A minibinder for the strand edge of a DUF3846 protein

The binder covered an exposed β-strand and neighbouring helical surfaces of the DUF3846 domain-containing protein from Mammaliicoccus sciuri. Its fourth strand paired with the target's through backbone hydrogen bonds, while its N-terminal loop rested against a helix. All structures and effects on binding described here came from computation, not from measurement.

Target sequence: MTQVILYDNKTRTFSQVIIPQRDVPYEFMCELLNCEMIELVSLTNDIDIFVDENGLLKEFTDINVLQDLKTGFQHQMTGKMLFVTADEEDGSTVGLSDEQVKYIIDNVVIKTVPAHLFL

Starting binder: SFNPEYKPLSVRKSKEDGKTIITVVSEVTIEDDDGNKTVYTGVSTITYDPDGNFLLEITEFHR

Here is the predicted structure of the unmutated complex.
Amino acid sequence: MTQVILYDNKTRTFSQVIIPQRDVPYEFMCELLNCEMIELVSLTNDIDIFVDENGLLKEFTDINVLQDLKTGFQHQMTGKMLFVTADEEDGSTVGLSDEQVKYIIDNVVIKTVPAHLFL
Amino acid sequence: SFNPEYKPLSVRKSKEDGKTIITVVSEVTIEDDDGNKTVYTGVSTITYDPDGNFLLEITEFHR
């Protein structure tokens, strides 16, 4: 069983996604993010975030401001955000541990704001 | 560790393309390290293939 966390900028909600496979397929990640190409942004504690690679090139109505309250990391992204990790041995995309999920819940704050406030 | 408490409110079943979809609405309580509890409405969608094998579960957490 593999768990990942998805943030939906339109509903401003987190989701837990569970699949039976160990690896998270690339095409499945694209389906979750509703895009054709994804890019990786590293957080901390081996947590990675996938987003639409072309999100800033598309028409967007809002921007996600992510803060890690423990490390002070801050990043701005558009669209949905998918939280995953990588396998230490082969680098494949795999699900989060319960400790990594708890880290996200406790330390990651996302504010989704209208894009015109940033332009 | 991550250990949410679920209190089911409703369950419904549907079929799509031979797949079985179970939708569960729950109250979900999540406790942080300081003992603070946050209660969400959880909407879980659980998908099974035509043979009854688990395919996917998505739980949305709404405040």

Each mutant was made from, and compared with, the best design so far, called the reference.

The first mutant combined F2I and F61D. Binder Phe2 had rested on target Asp98, Val101 and Ile105, while Phe61 paired with the backbone of target Phe14 and lay against Ser15 and Gln16. The swaps were expected to reduce affinity greatly, and no reliable complex emerged. Losing either aromatic ring could have been responsible.

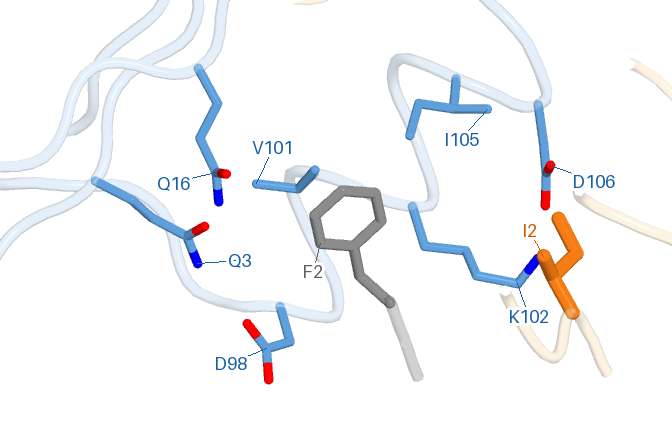
F2I overlaid on the earlier pose near target Asp98, Val101 and Ile105, with the old side chain gray, the new one orange and target residues blue. These views use one predicted model apiece and draw its polar contacts as dashes; the text counts only contacts that most of the models share.

E57V and F61S altered two binder residues whose backbones bonded to target Ile18 and Phe14, respectively. A large reduction in affinity was predicted, with no dependable pose. Both mutants so far had lost Phe61, hinting that its ring supported the strand pairing.

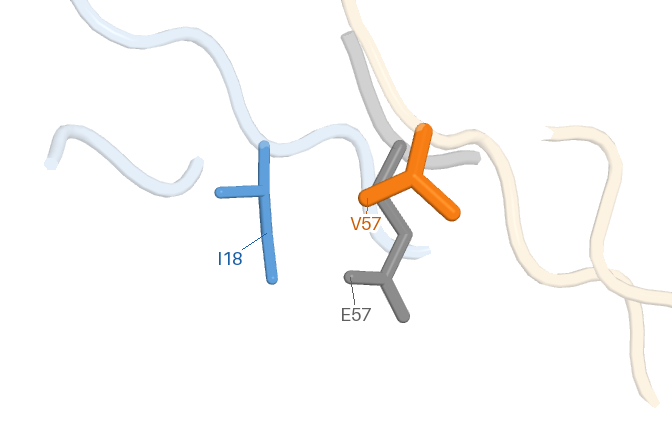
E57V beside target Ile18.

V43K and L55E put charges in place of Val43, which lacked steady target contact, and Leu55, which grazed target residues 18 to 20. Expected affinity fell sharply, and the binder could not be placed with confidence. The sparse original contacts did not explain this.

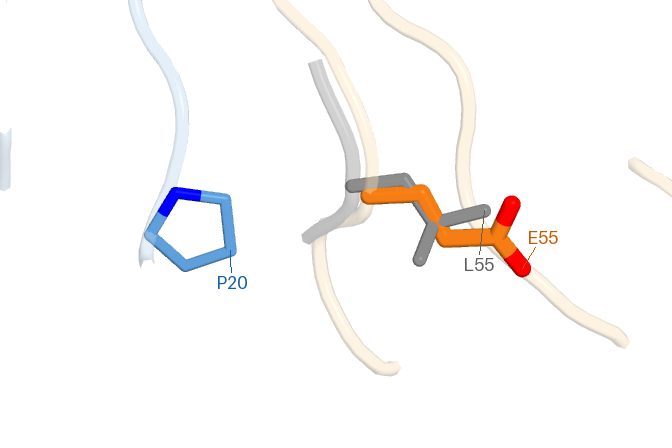
L55E overlaid on the earlier pose near target Pro20.

Y6N, L55F, I58V and E60Q came together. Binder Ile58 had pressed against target Val17, while the other three only brushed the target. The combination was expected to reduce affinity severely and gave no trustworthy pose. Shortening Ile58 may have loosened the packing, though its effect was not isolated.

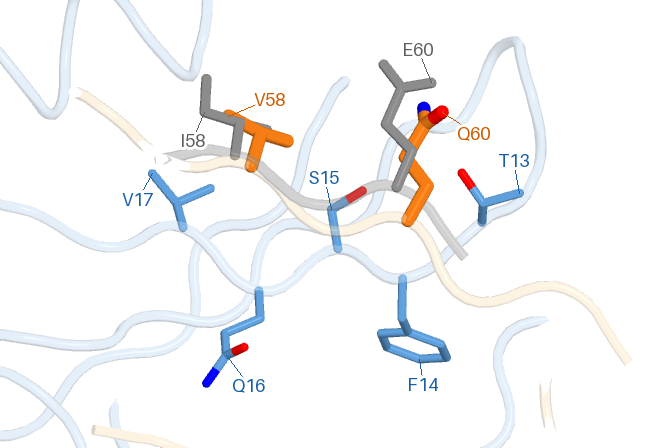
I58V and E60Q along target Thr13 to Val17.

F54M and E60I replaced a loop phenylalanine nestled among target Met1, Ile18, Ile19 and Pro20, and a glutamate skimming target Phe14 and Ser15. Predicted affinity declined. Met54 retained only Met1 and Pro20, and Ile60 took over binder His62's contact with target Thr13. A flexible methionine probably covered the nonpolar patch less fully than a broad ring.

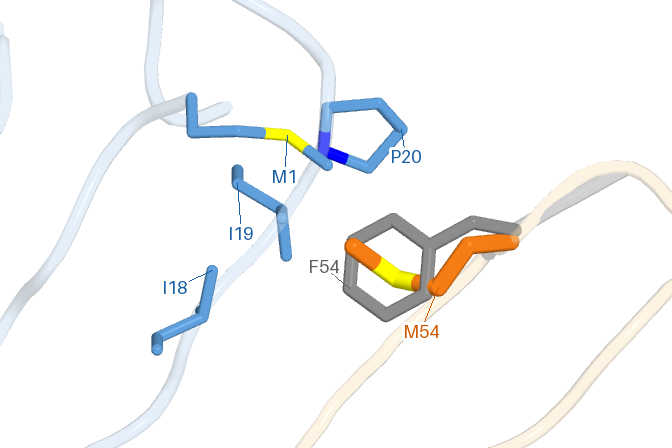
F54M among target Met1, Ile18, Ile19 and Pro20.

F2W, T23V and E57Q changed the ring on the target helix, a second-strand threonine without steady target contact, and the glutamate paired with target Ile18. This mutant was expected to enhance affinity and became the reference. Trp2 and Gln57 kept their predecessors' partners, and Val23 gained none. A larger ring, or removal of a charge beside nonpolar Ile18, may have helped.

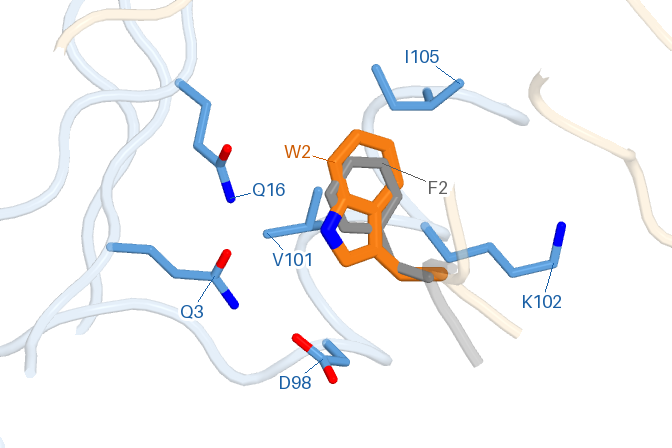
F2W beside target Asp98, Val101 and Ile105.

W2F and L56E exchanged that tryptophan and a leucine lying against target Phe28. Together they were expected to reduce affinity. Both new residues kept the same partners, so the cost may have come from the smaller ring or from pressing a carboxylate against a hydrophobic side chain.

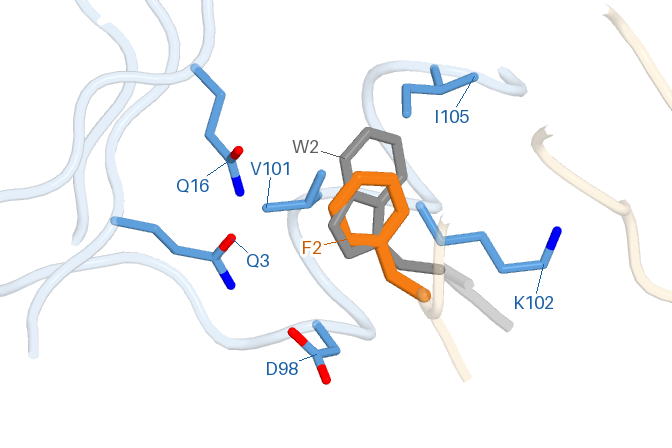
W2F beside target Asp98, Val101 and Ile105.

S1E, W2T and F54E affected a serine grazing target Lys102 and the binder's rings on the helix and the Pro20 patch. Modelled affinity dropped steeply, and no convincing complex formed. Polar replacements plausibly removed two hydrophobic anchors at once.

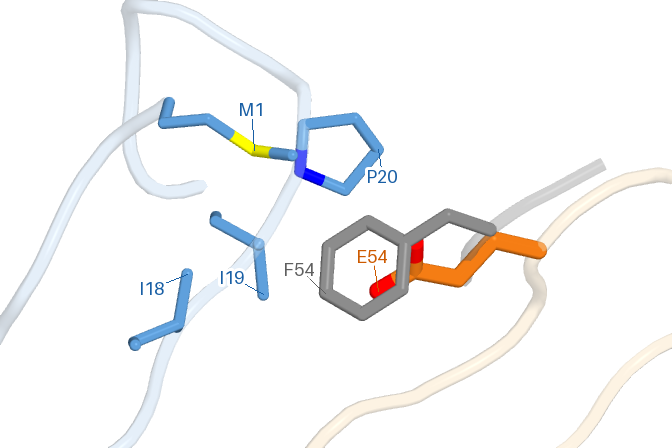
F54E overlaid on the earlier pose near target Met1, Ile18, Ile19 and Pro20.

The next mutant carried V25I and L56I. Binder Val25 had no steady target partner, and Leu56 lay on target Phe28. The pair was expected to enhance affinity, and both swaps were carried forward. Ile56 reached target Val17 and Ile19 as well as Phe28. Its β-branched shape, well suited to strands, probably fitted this hydrophobic cluster better, although Ile25 may have contributed indirectly.

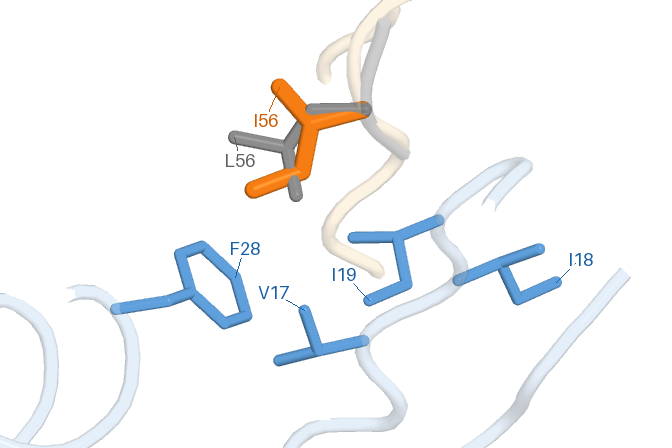
L56I among target Val17, Ile19 and Phe28.

W2Y, L55W, T59N and E60I changed the ring on the helix, two lightly touching strand residues, and Thr59, the backbone partner of target Gln16. A large loss of affinity was predicted, and the binder shifted. Tyr2 kept only target Ile105, Trp55 met target Val17 and Phe28, and Asn59 lost the backbone bond. Binder Ile56 and Ile60 now paired with target Ile18 and Phe14, suggesting that the strand had slipped by one residue. The new contacts apparently did not compensate for changes such as binder Phe54 leaving Ile18 and Ile19.

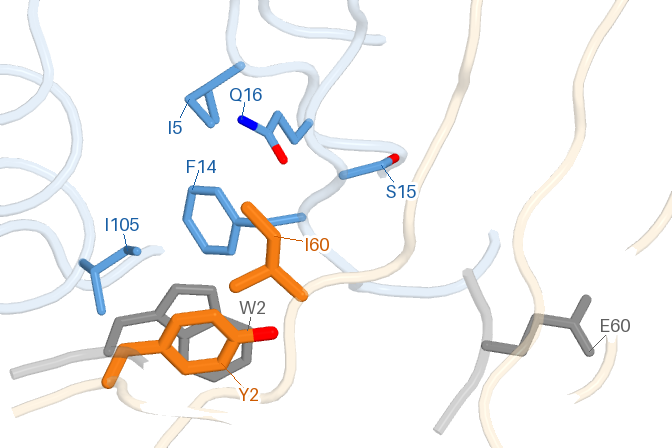
E60I and W2Y near target Phe14, Ser15, Gln16 and Ile105, with the old binder overlaid on the new pose.

W2V and H62S shortened the side chains on the target helix and target Thr13. These swaps were expected to reduce affinity. Val2 touched only target Lys102, Ser62 had no steady partner, and binder Phe61 left target Gln16. Binder Glu60 gained a hydrogen bond to Thr13, seemingly too little to offset the lost packing.

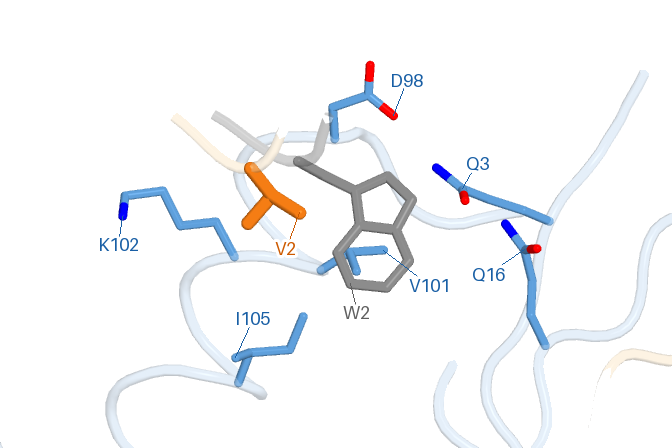
W2V near target Asp98, Val101, Lys102 and Ile105.

S1W and I56M replaced the serine near target Lys102 and the isoleucine among target Val17, Ile19 and Phe28. Predicted affinity was lower. The contacts were unchanged and offered no explanation, although methionine has more flexibility to lose on binding.

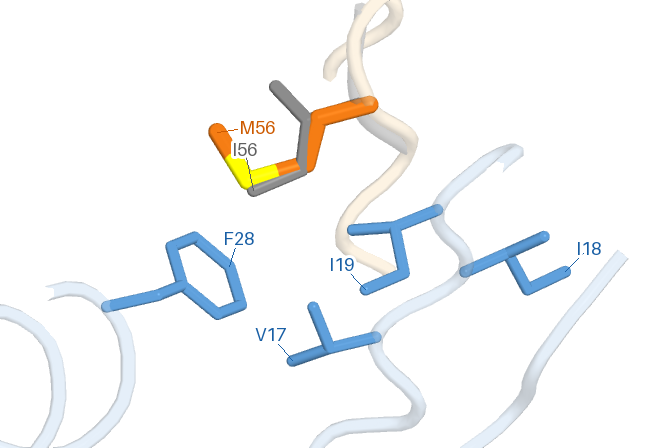
I56M among target Val17, Ile19 and Phe28.

W2F and Q57E restored the starting residues facing the target helix and target Ile18. The reversal was expected to reduce affinity greatly. Phe2 lost target Ile105, while Glu57 kept the backbone bond. Since Val23 remained, the earlier gain probably owed something to Trp2, Gln57 or both.

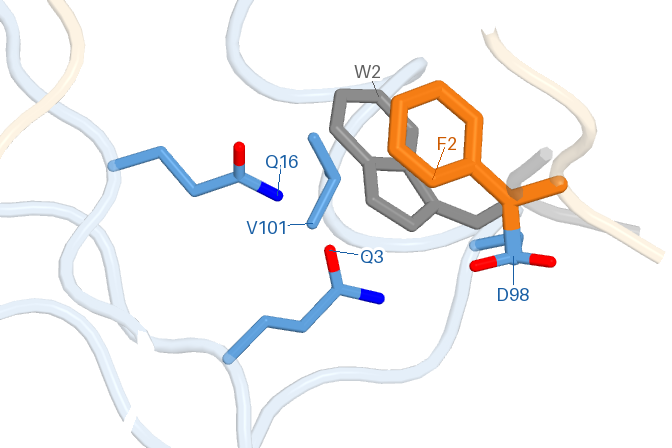
W2F near target Asp98 and Val101, with the old binder overlaid on the new pose.

K13V, S44T, I46T and L55E involved three strand residues without steady target contact and the leucine brushing target Ile19 and Pro20. The set was expected to enhance affinity, and all four swaps entered the reference. Glu55 remained peripheral and binder Phe61 lost its packing on target Gln16, so the contacts did not explain the gain. Glutamate was evidently acceptable at 55 here, casting suspicion on V43K in the third mutant.

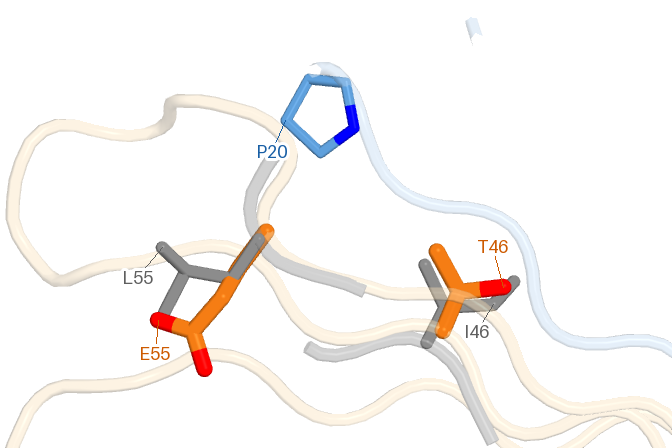
L55E and I46T, with target Pro20.

W2Y, E55K, I56T and T59I altered the ring on the helix, that peripheral glutamate, the isoleucine in the hydrophobic cluster and the partner of target Gln16. Expected affinity fell far below that of the reference. Tyr2 kept the helix contacts, Lys55 stayed marginal, and Ile59 both bonded to and lay against Gln16. Thr56 retained only target Phe28, making its smaller, polar side chain a likely contributor.

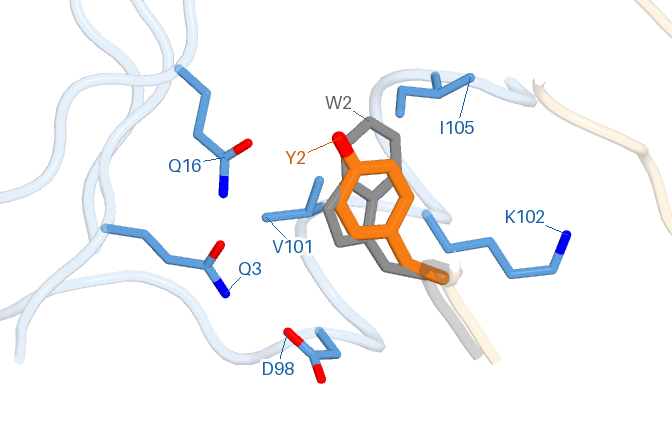
W2Y beside target Asp98, Val101 and Ile105.

F54G, Q57M and E60H changed the ring on the target's Pro20 patch, the partner of target Ile18 and the glutamate near target Ser15. They were expected to reduce affinity drastically, and the pose became uncertain. Glycine probably left the patch uncovered and made the loop more mobile.

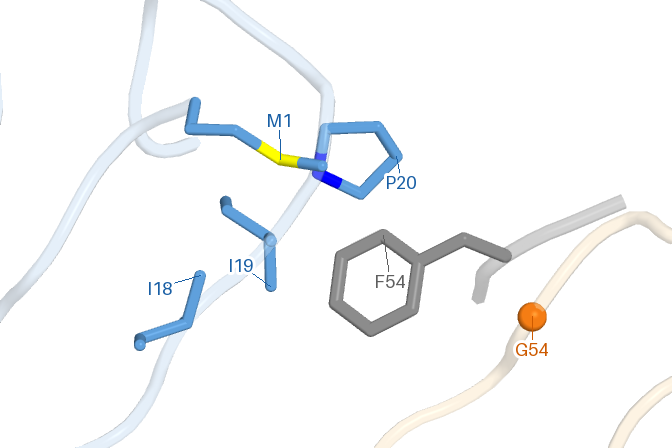
F54G overlaid on the earlier pose near target Met1, Ile18, Ile19 and Pro20.

W2F, N3K, D33E and Q57M replaced the ring on the helix, a loop asparagine without steady contact, an aspartate salt-bridged to target Lys102, and the partner of target Ile18. Predicted affinity was essentially unchanged, and the reference stood. Phe2 kept the helix contacts, while Glu33 lost the salt bridge and lay against the like-charged target Asp106. New packing of Met57 on Ile18, and of binder Phe61 on target Gln16, may have balanced any losses.

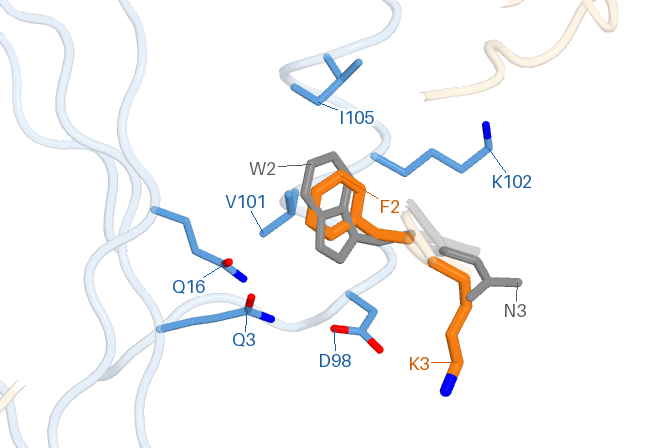
W2F and N3K near target Asp98, Val101, Lys102 and Ile105.

The best design was therefore the fourteenth mutant, whose accumulated swaps were F2W, K13V, T23V, V25I, S44T, I46T, L55E, L56I and E57Q. Together they were expected to enhance affinity greatly over the start, and the interface was modelled with confidence.

Final binder: SWNPEYKPLSVRVSKEDGKTIIVVISEVTIEDDDGNKTVYTGVTTTTYDPDGNFEIQITEFHR

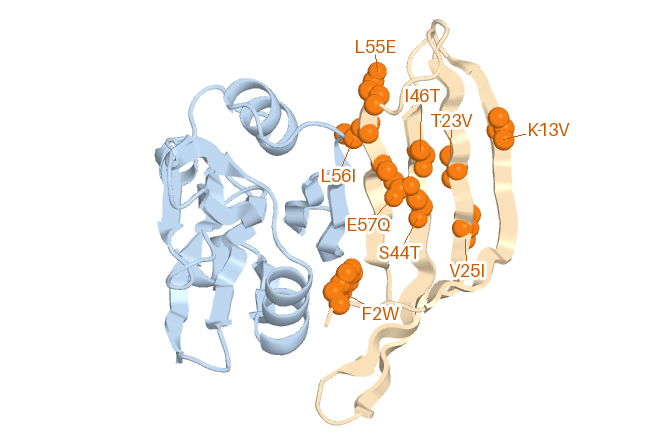
The final complex, with the target pale blue, the binder pale orange and side chains that differ from the start as orange spheres.

Overall, the predictions favored a paired strand supported by hydrophobic packing. The backbones of binder residues 57, 59 and 61 bonded to target Ile18, Gln16 and Phe14. Around them, the preferred side chains were an aromatic ring at 2, best tryptophan, against target Val101 and Ile105; phenylalanine at 54 over target Met1, Ile18, Ile19 and Pro20; isoleucine at 56 among target Val17, Ile19 and Phe28; and an uncharged residue at 57. The best design also retained Ile58, Thr59, Phe61, His62 and the Asp33 salt bridge, though one mutant lost that bridge at no net predicted cost. Because swaps always came in groups, these preferences remained inferences. The predictions tolerated glutamate at peripheral position 55, but disfavored designs with small or polar replacements for the rings at 2, 54 and 61, a polar residue at 56, or a shifted strand register.